# Substitutions in a minibinder against ribosomal RNA small subunit methyltransferase E

The starting design is an 80-residue helical minibinder that sits against helices, strands and loops of ribosomal RNA small subunit methyltransferase E from Propionibacteriaceae. All structures and binding outcomes here are computed predictions, not laboratory measurements.

Target sequence: MTSALFLADFDALEVGRELRVVGEEARHASVKRIEVGECVLVANGRGLGAEGPVVASGKSELVVRVERIVEGPTPRRRTVAVQALAKGDRSLLAVQMLTELGAARIVAWQSDRSIVRWGADRADKSLAKWEATAREAAKQSRRLTIPECAFVTNKTLLRELADVESVLVLHEEAEVHLRDAAPDAASVAVVVGPEGGISPAELEMLVAAGAVPVRISDHVLRTSTAGAVALGQLEVL

Starting design: MRVFLDENGRLVINEEEFFRLRRLFFDAMGEELMKAYRRFFREKMGFKPASSREALNLIAEFMRENDPEVLERILRELAQ

Below, positions up to 80 are the binder's and higher numbers are the target's. Helix 1 lays F19 and F26 along the target's L158 to E165, helix 2 sets Y37 and F41 against A208, and helix 3 touches E165 and A209. Each step modifies the running best, initially the starting design, and only improvements carry forward.

1. Before I order R to Y at position 38, F to M at 47 and S to N at 51, do they hurt predicted binding? Yes, it suffers badly. On helix 2, Y38 rests on the target's M205 and A208 but gives up the arginine's salt bridge to E204. M47 loses a faint loop contact, while N51 grazes G210 as before. The binder's M34 also leaves M205, perhaps displaced by the bulky ring.

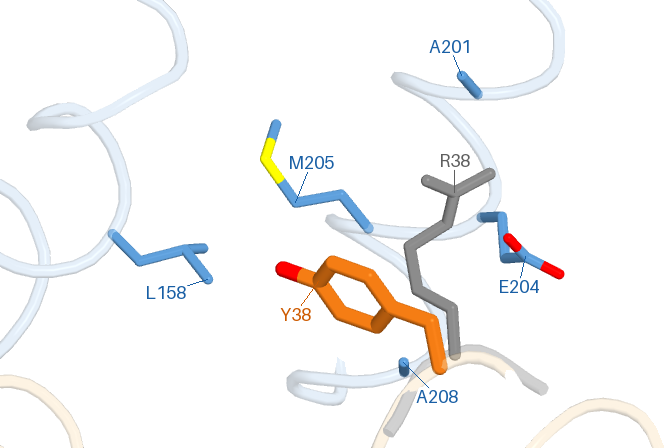
R to Y at position 38, with the old side chain gray, the new one orange and target residues, including E204, M205 and A208, blue. Only one of the repeated predictions is pictured each time, with dashes for its possible hydrogen bonds; the text follows the consensus of the predictions, so the two can differ.

2. Is my colleague right that F to I at position 26, Y to E at 37 and A to M at 55 weaken predicted binding? Yes, greatly. The variant has no reliable placement, so its contacts are unknown. It removes the F26 ring from the target's L158, R159, A162 and A209, and the Y37 ring from A208, which plausibly costs nonpolar packing on both helices.

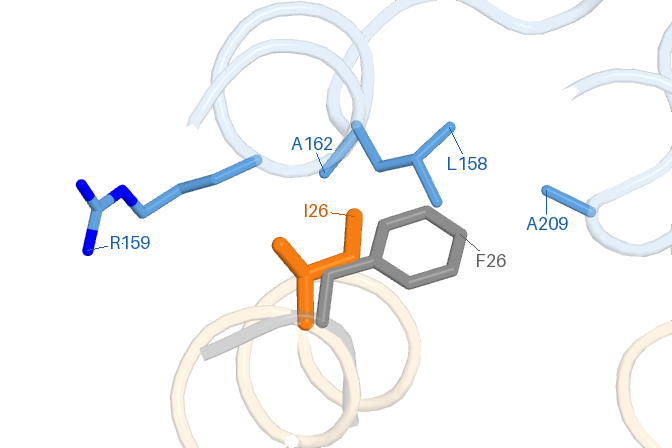
F to I at position 26, overlaid on the earlier pose beside target L158, R159, A162 and A209.

3. Would L to M at position 24, R to V at 38 and S to R at 52 disrupt modelled binding? No, they enhance it, and this becomes the running best. On helix 3, R52 trades serine's backbone hydrogen bond for packing and a salt bridge with the target's acidic E165, a likely source of the gain. Compact V38 still touches E204 and M205, so the old salt bridge there appears dispensable. Position 24 makes no lasting contact either way.

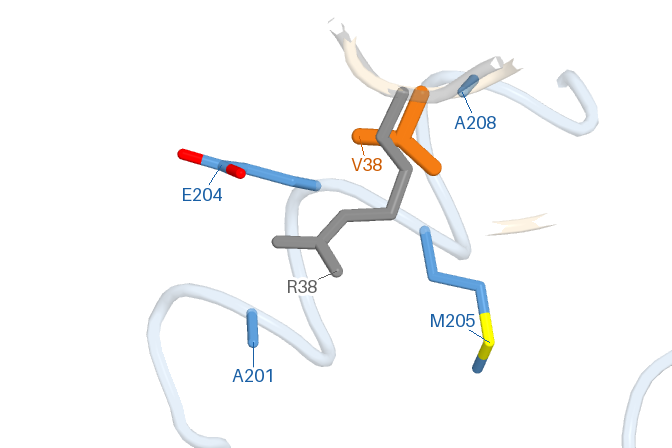
R to V at position 38, beside target A201, E204, M205 and A208.

4. Should I expect F to L at position 26, F to Y at 41 and F to N at 47 to leave predicted binding intact? No, it changes sharply for the worse. The smaller L26 keeps the target's L158 and gains A162 but loses R159 and A209. Y41 preserves the contacts with V207 and A208, while N47 only brushes E204, where phenylalanine packed. Thinner packing at 26 and 47 may be responsible.

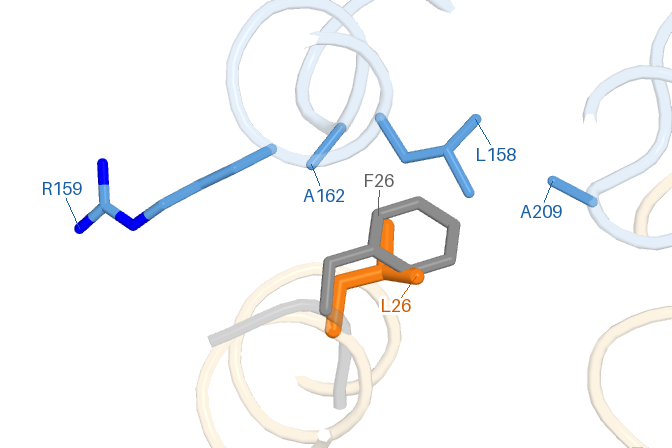
F to L at position 26, beside target L158, R159, A162 and A209.

5. Which direction does computed binding move with R to K at position 22, F to M at 41 and R to Q at 52? Steeply downward. K22 retains only one of arginine's two hydrogen bonds to the target backbone. M41 loses V207 and scarcely reaches A208. Neutral Q52 gives up the E165 salt bridge and bonds to the backbone of A209 and G210 instead. Any of these losses could matter.

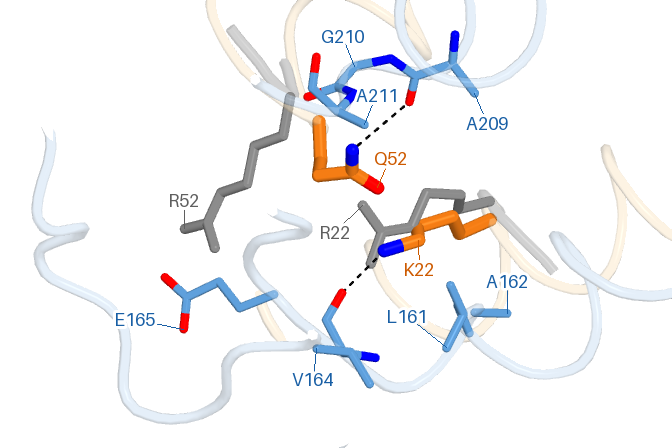
R to Q at position 52 and R to K at 22, near target A162, V164, E165, A209 and G210.

6. Before I order R to I at position 23, F to V at 47 and A to E at 55, do they hurt predicted binding? Yes, severely. I23 keeps the target's A162 and adds D163, but V47 no longer packs against E204. E55 brings a charge beside A209 and G210, which offer no countercharge. Helix 2 seems to loosen, as M34 leaves M205 and Y37 loses its hydrogen bond to the A208 backbone.

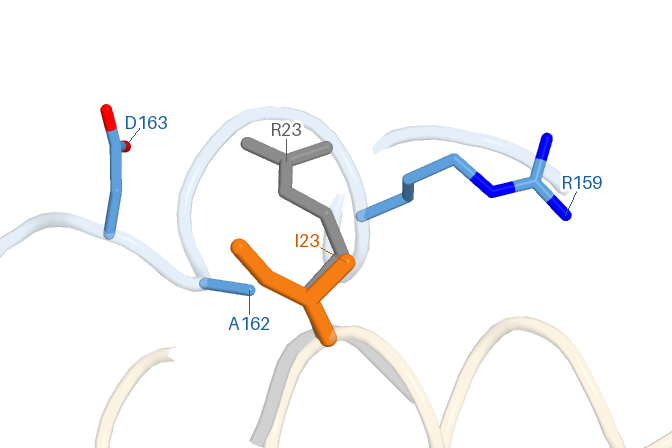
R to I at position 23, beside target R159, A162 and D163.

7. Is it true, as my colleague thinks, that F to W at position 26, F to V at 41 and A to G at 50 give poorer modelled binding? Yes, much poorer. Although larger, W26 loses the target's R159, keeping L158 and A209. The short V41 reaches A208 but not V207, and G50 drops a marginal contact with G210. Shape may count for more here than hydrophobicity alone.

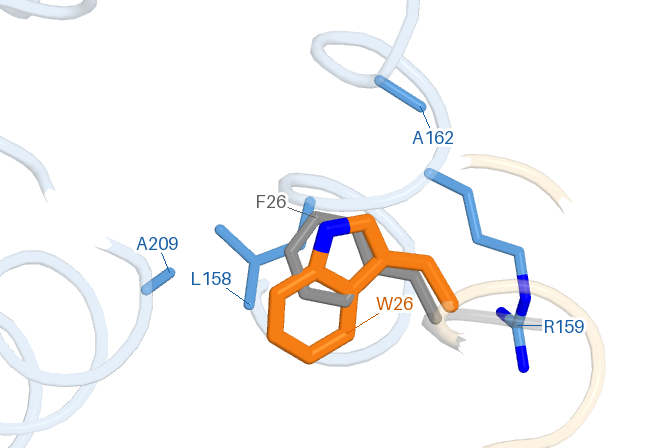
F to W at position 26, beside target L158, R159, A162 and A209.

8. Would F to L at position 19, Y to W at 37 and A to L at 50 disrupt predicted binding? Yes, heavily. No dependable pose emerges. In the running best, F19 lies across the target's D163 and E165, and Y37 both packs and hydrogen-bonds at A208. Leucine lacks the flat ring and tryptophan the hydroxyl, so both contacts may suffer.

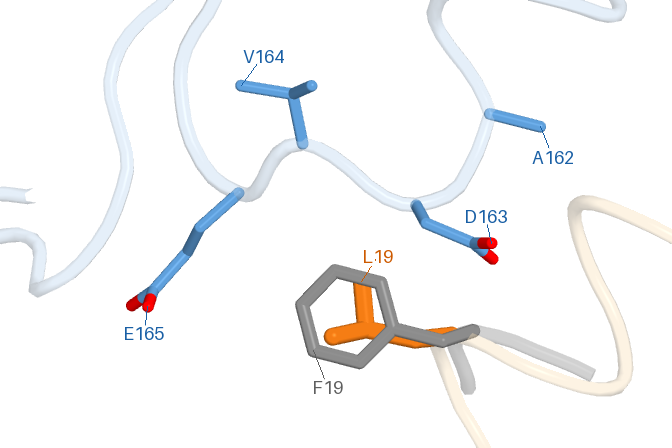
F to L at position 19, beside target A162, D163, V164 and E165.

9. Should I expect F to Y at position 19, R to I at 23 and M to L at 34 to change computed binding? Yes, for the worse, though the drop is moderate. Y19 still covers the target's D163 and E165, L34 still meets L158 and M205, and I23 adds R159 to its A162 contact. These contacts do not explain the decline.

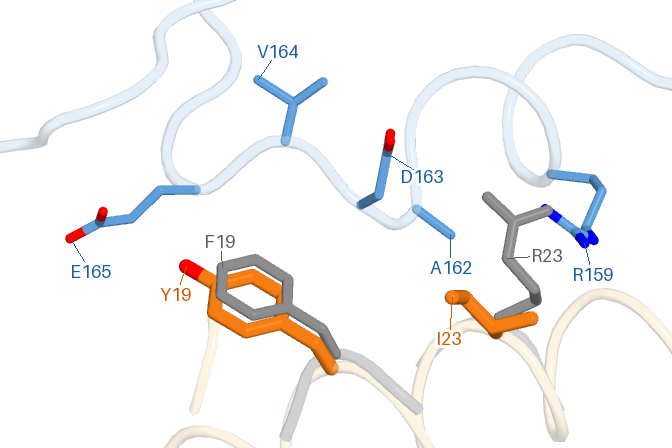
F to Y at position 19 and R to I at 23, near target R159, A162, D163 and E165.

10. Which way does predicted binding move with F to L at position 19, F to R at 41 and K to W at 48? Far downward. The complex is too uncertain to read. Two contacting rings are gone, and a charged arginine probably suits the target's nonpolar V207 and A208 poorly. The loop residue K48 only skimmed V207 beforehand.

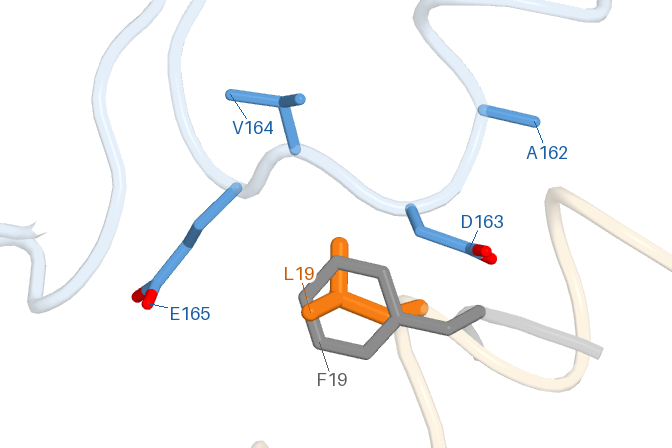
F to L at position 19, near target D163 and E165.

11. Before I order F to E at position 19, F to D at 26 and E to Q at 31, do they hurt modelled binding? Yes, drastically. The binder finds no convincing seat. On the earlier pose, E19 would face the like charges of the target's D163 and E165, and D26 would put an acid against greasy L158. Neutral Q31 cannot keep glutamate's salt bridge to K155.

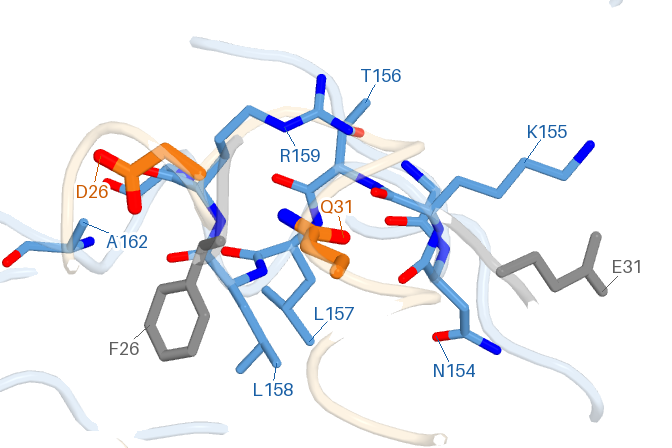
F to D at position 26 and E to Q at 31, overlaid on the earlier pose near target K155, L158 and R159.

12. Is my colleague right that V to Y at position 38, F to G at 47 and R to K at 52 lower predicted affinity? Yes, by a wide margin. K52 keeps the salt bridge to the target's E165, but G47 has no side chain to rest on E204. Y38 adds A208 while the binder's M34 loses L158 and M205. This echoes step 1, although both steps also remove F47, so tyrosine cannot be singled out.

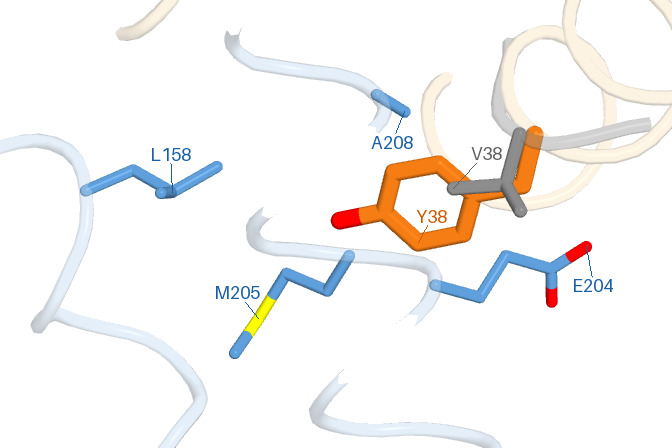
V to Y at position 38, beside target L158, E204, M205 and A208.

13. Would D to Y at position 27, F to M at 41 and A to I at 50 disrupt computed binding? Yes, profoundly. No trustworthy arrangement is found. Tyrosine cannot replace the salt bridge from D27 to the target's R159, and methionine at 41 already covered V207 and A208 poorly in step 5. Both are plausible causes.

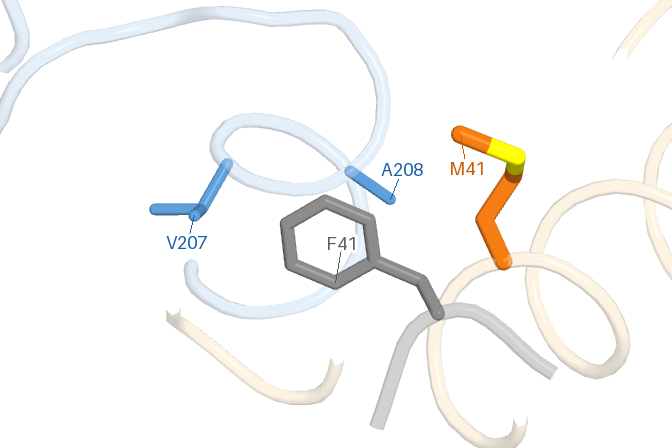
F to M at position 41, beside target V207 and A208.

14. Should I expect F to L at position 19, R to D at 42 and P to K at 49 to leave predicted binding intact? No, it becomes far weaker. L19 holds the target's E165 but loses D163. On helix 2, D42 turns a salt bridge with E204 into a meeting of like charges, which probably repel. K49 leaves P213 and only grazes V176.

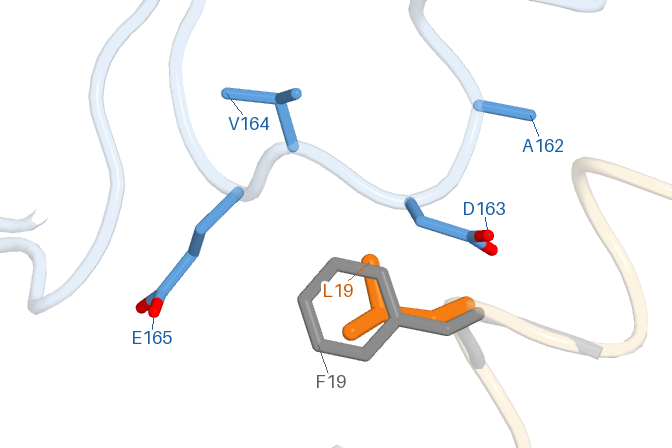
F to L at position 19, next to target D163, V164 and E165.

15. Which direction does modelled binding move with E to T at position 15, F to R at 18 and P to S at 49? Upward, making this the running best. Neutral T15 removes a negative charge near the target's E165, plausibly easing repulsion. R18 makes no lasting contact, and S49 swaps packing on P213 for light touches there and nearby. The binder's R52 gains hydrogen bonds to the L161 and V164 backbone, although some contacts, including the K155 salt bridge, are lost. No single substitution can be credited.

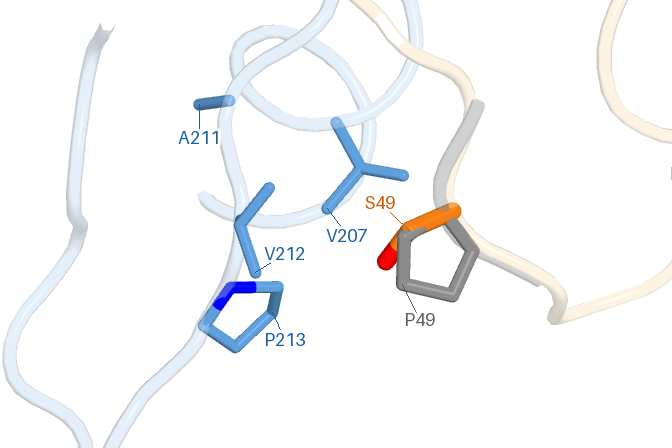
P to S at position 49, beside target V207, A211, V212 and P213.

The best design overall combines steps 3 and 15. It has a confidently modelled interface and is predicted to bind better than the start.

Final design: MRVFLDENGRLVINTEERFRLRRMFFDAMGEELMKAYVRFFREKMGFKSASRREALNLIAEFMRENDPEVLERILRELAQ

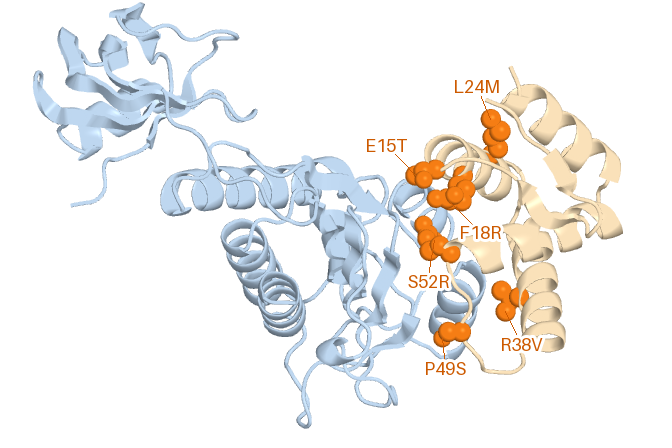
The final complex, with the target pale blue, the binder pale orange and side chains that differ from the start as orange spheres.

What does this target want from a binder? Substitutions came in threes, so preferences at single positions are inferences. The predictions favor aromatic packing: F19 on the target's D163 and E165, F26 on L158 and R159, and Y37 and F41 on the patch around A208. Every variant altering these rings, or F47 in the loop, fares worse, even with another aromatic. Nonpolar M34 against L158 and a compact V38 against E204 complete the packing.

The predictions also favor complementary charges, with D27 facing the target's R159 and R42 facing E204, plus arginines at 22 and 52 that hydrogen-bond to its backbone. They favor a neutral residue at 15 and keeping alanine at 55 against A209. They weigh against acids near D163, E165 or E204, charges on the nonpolar patches, and probably a bulky ring at 38.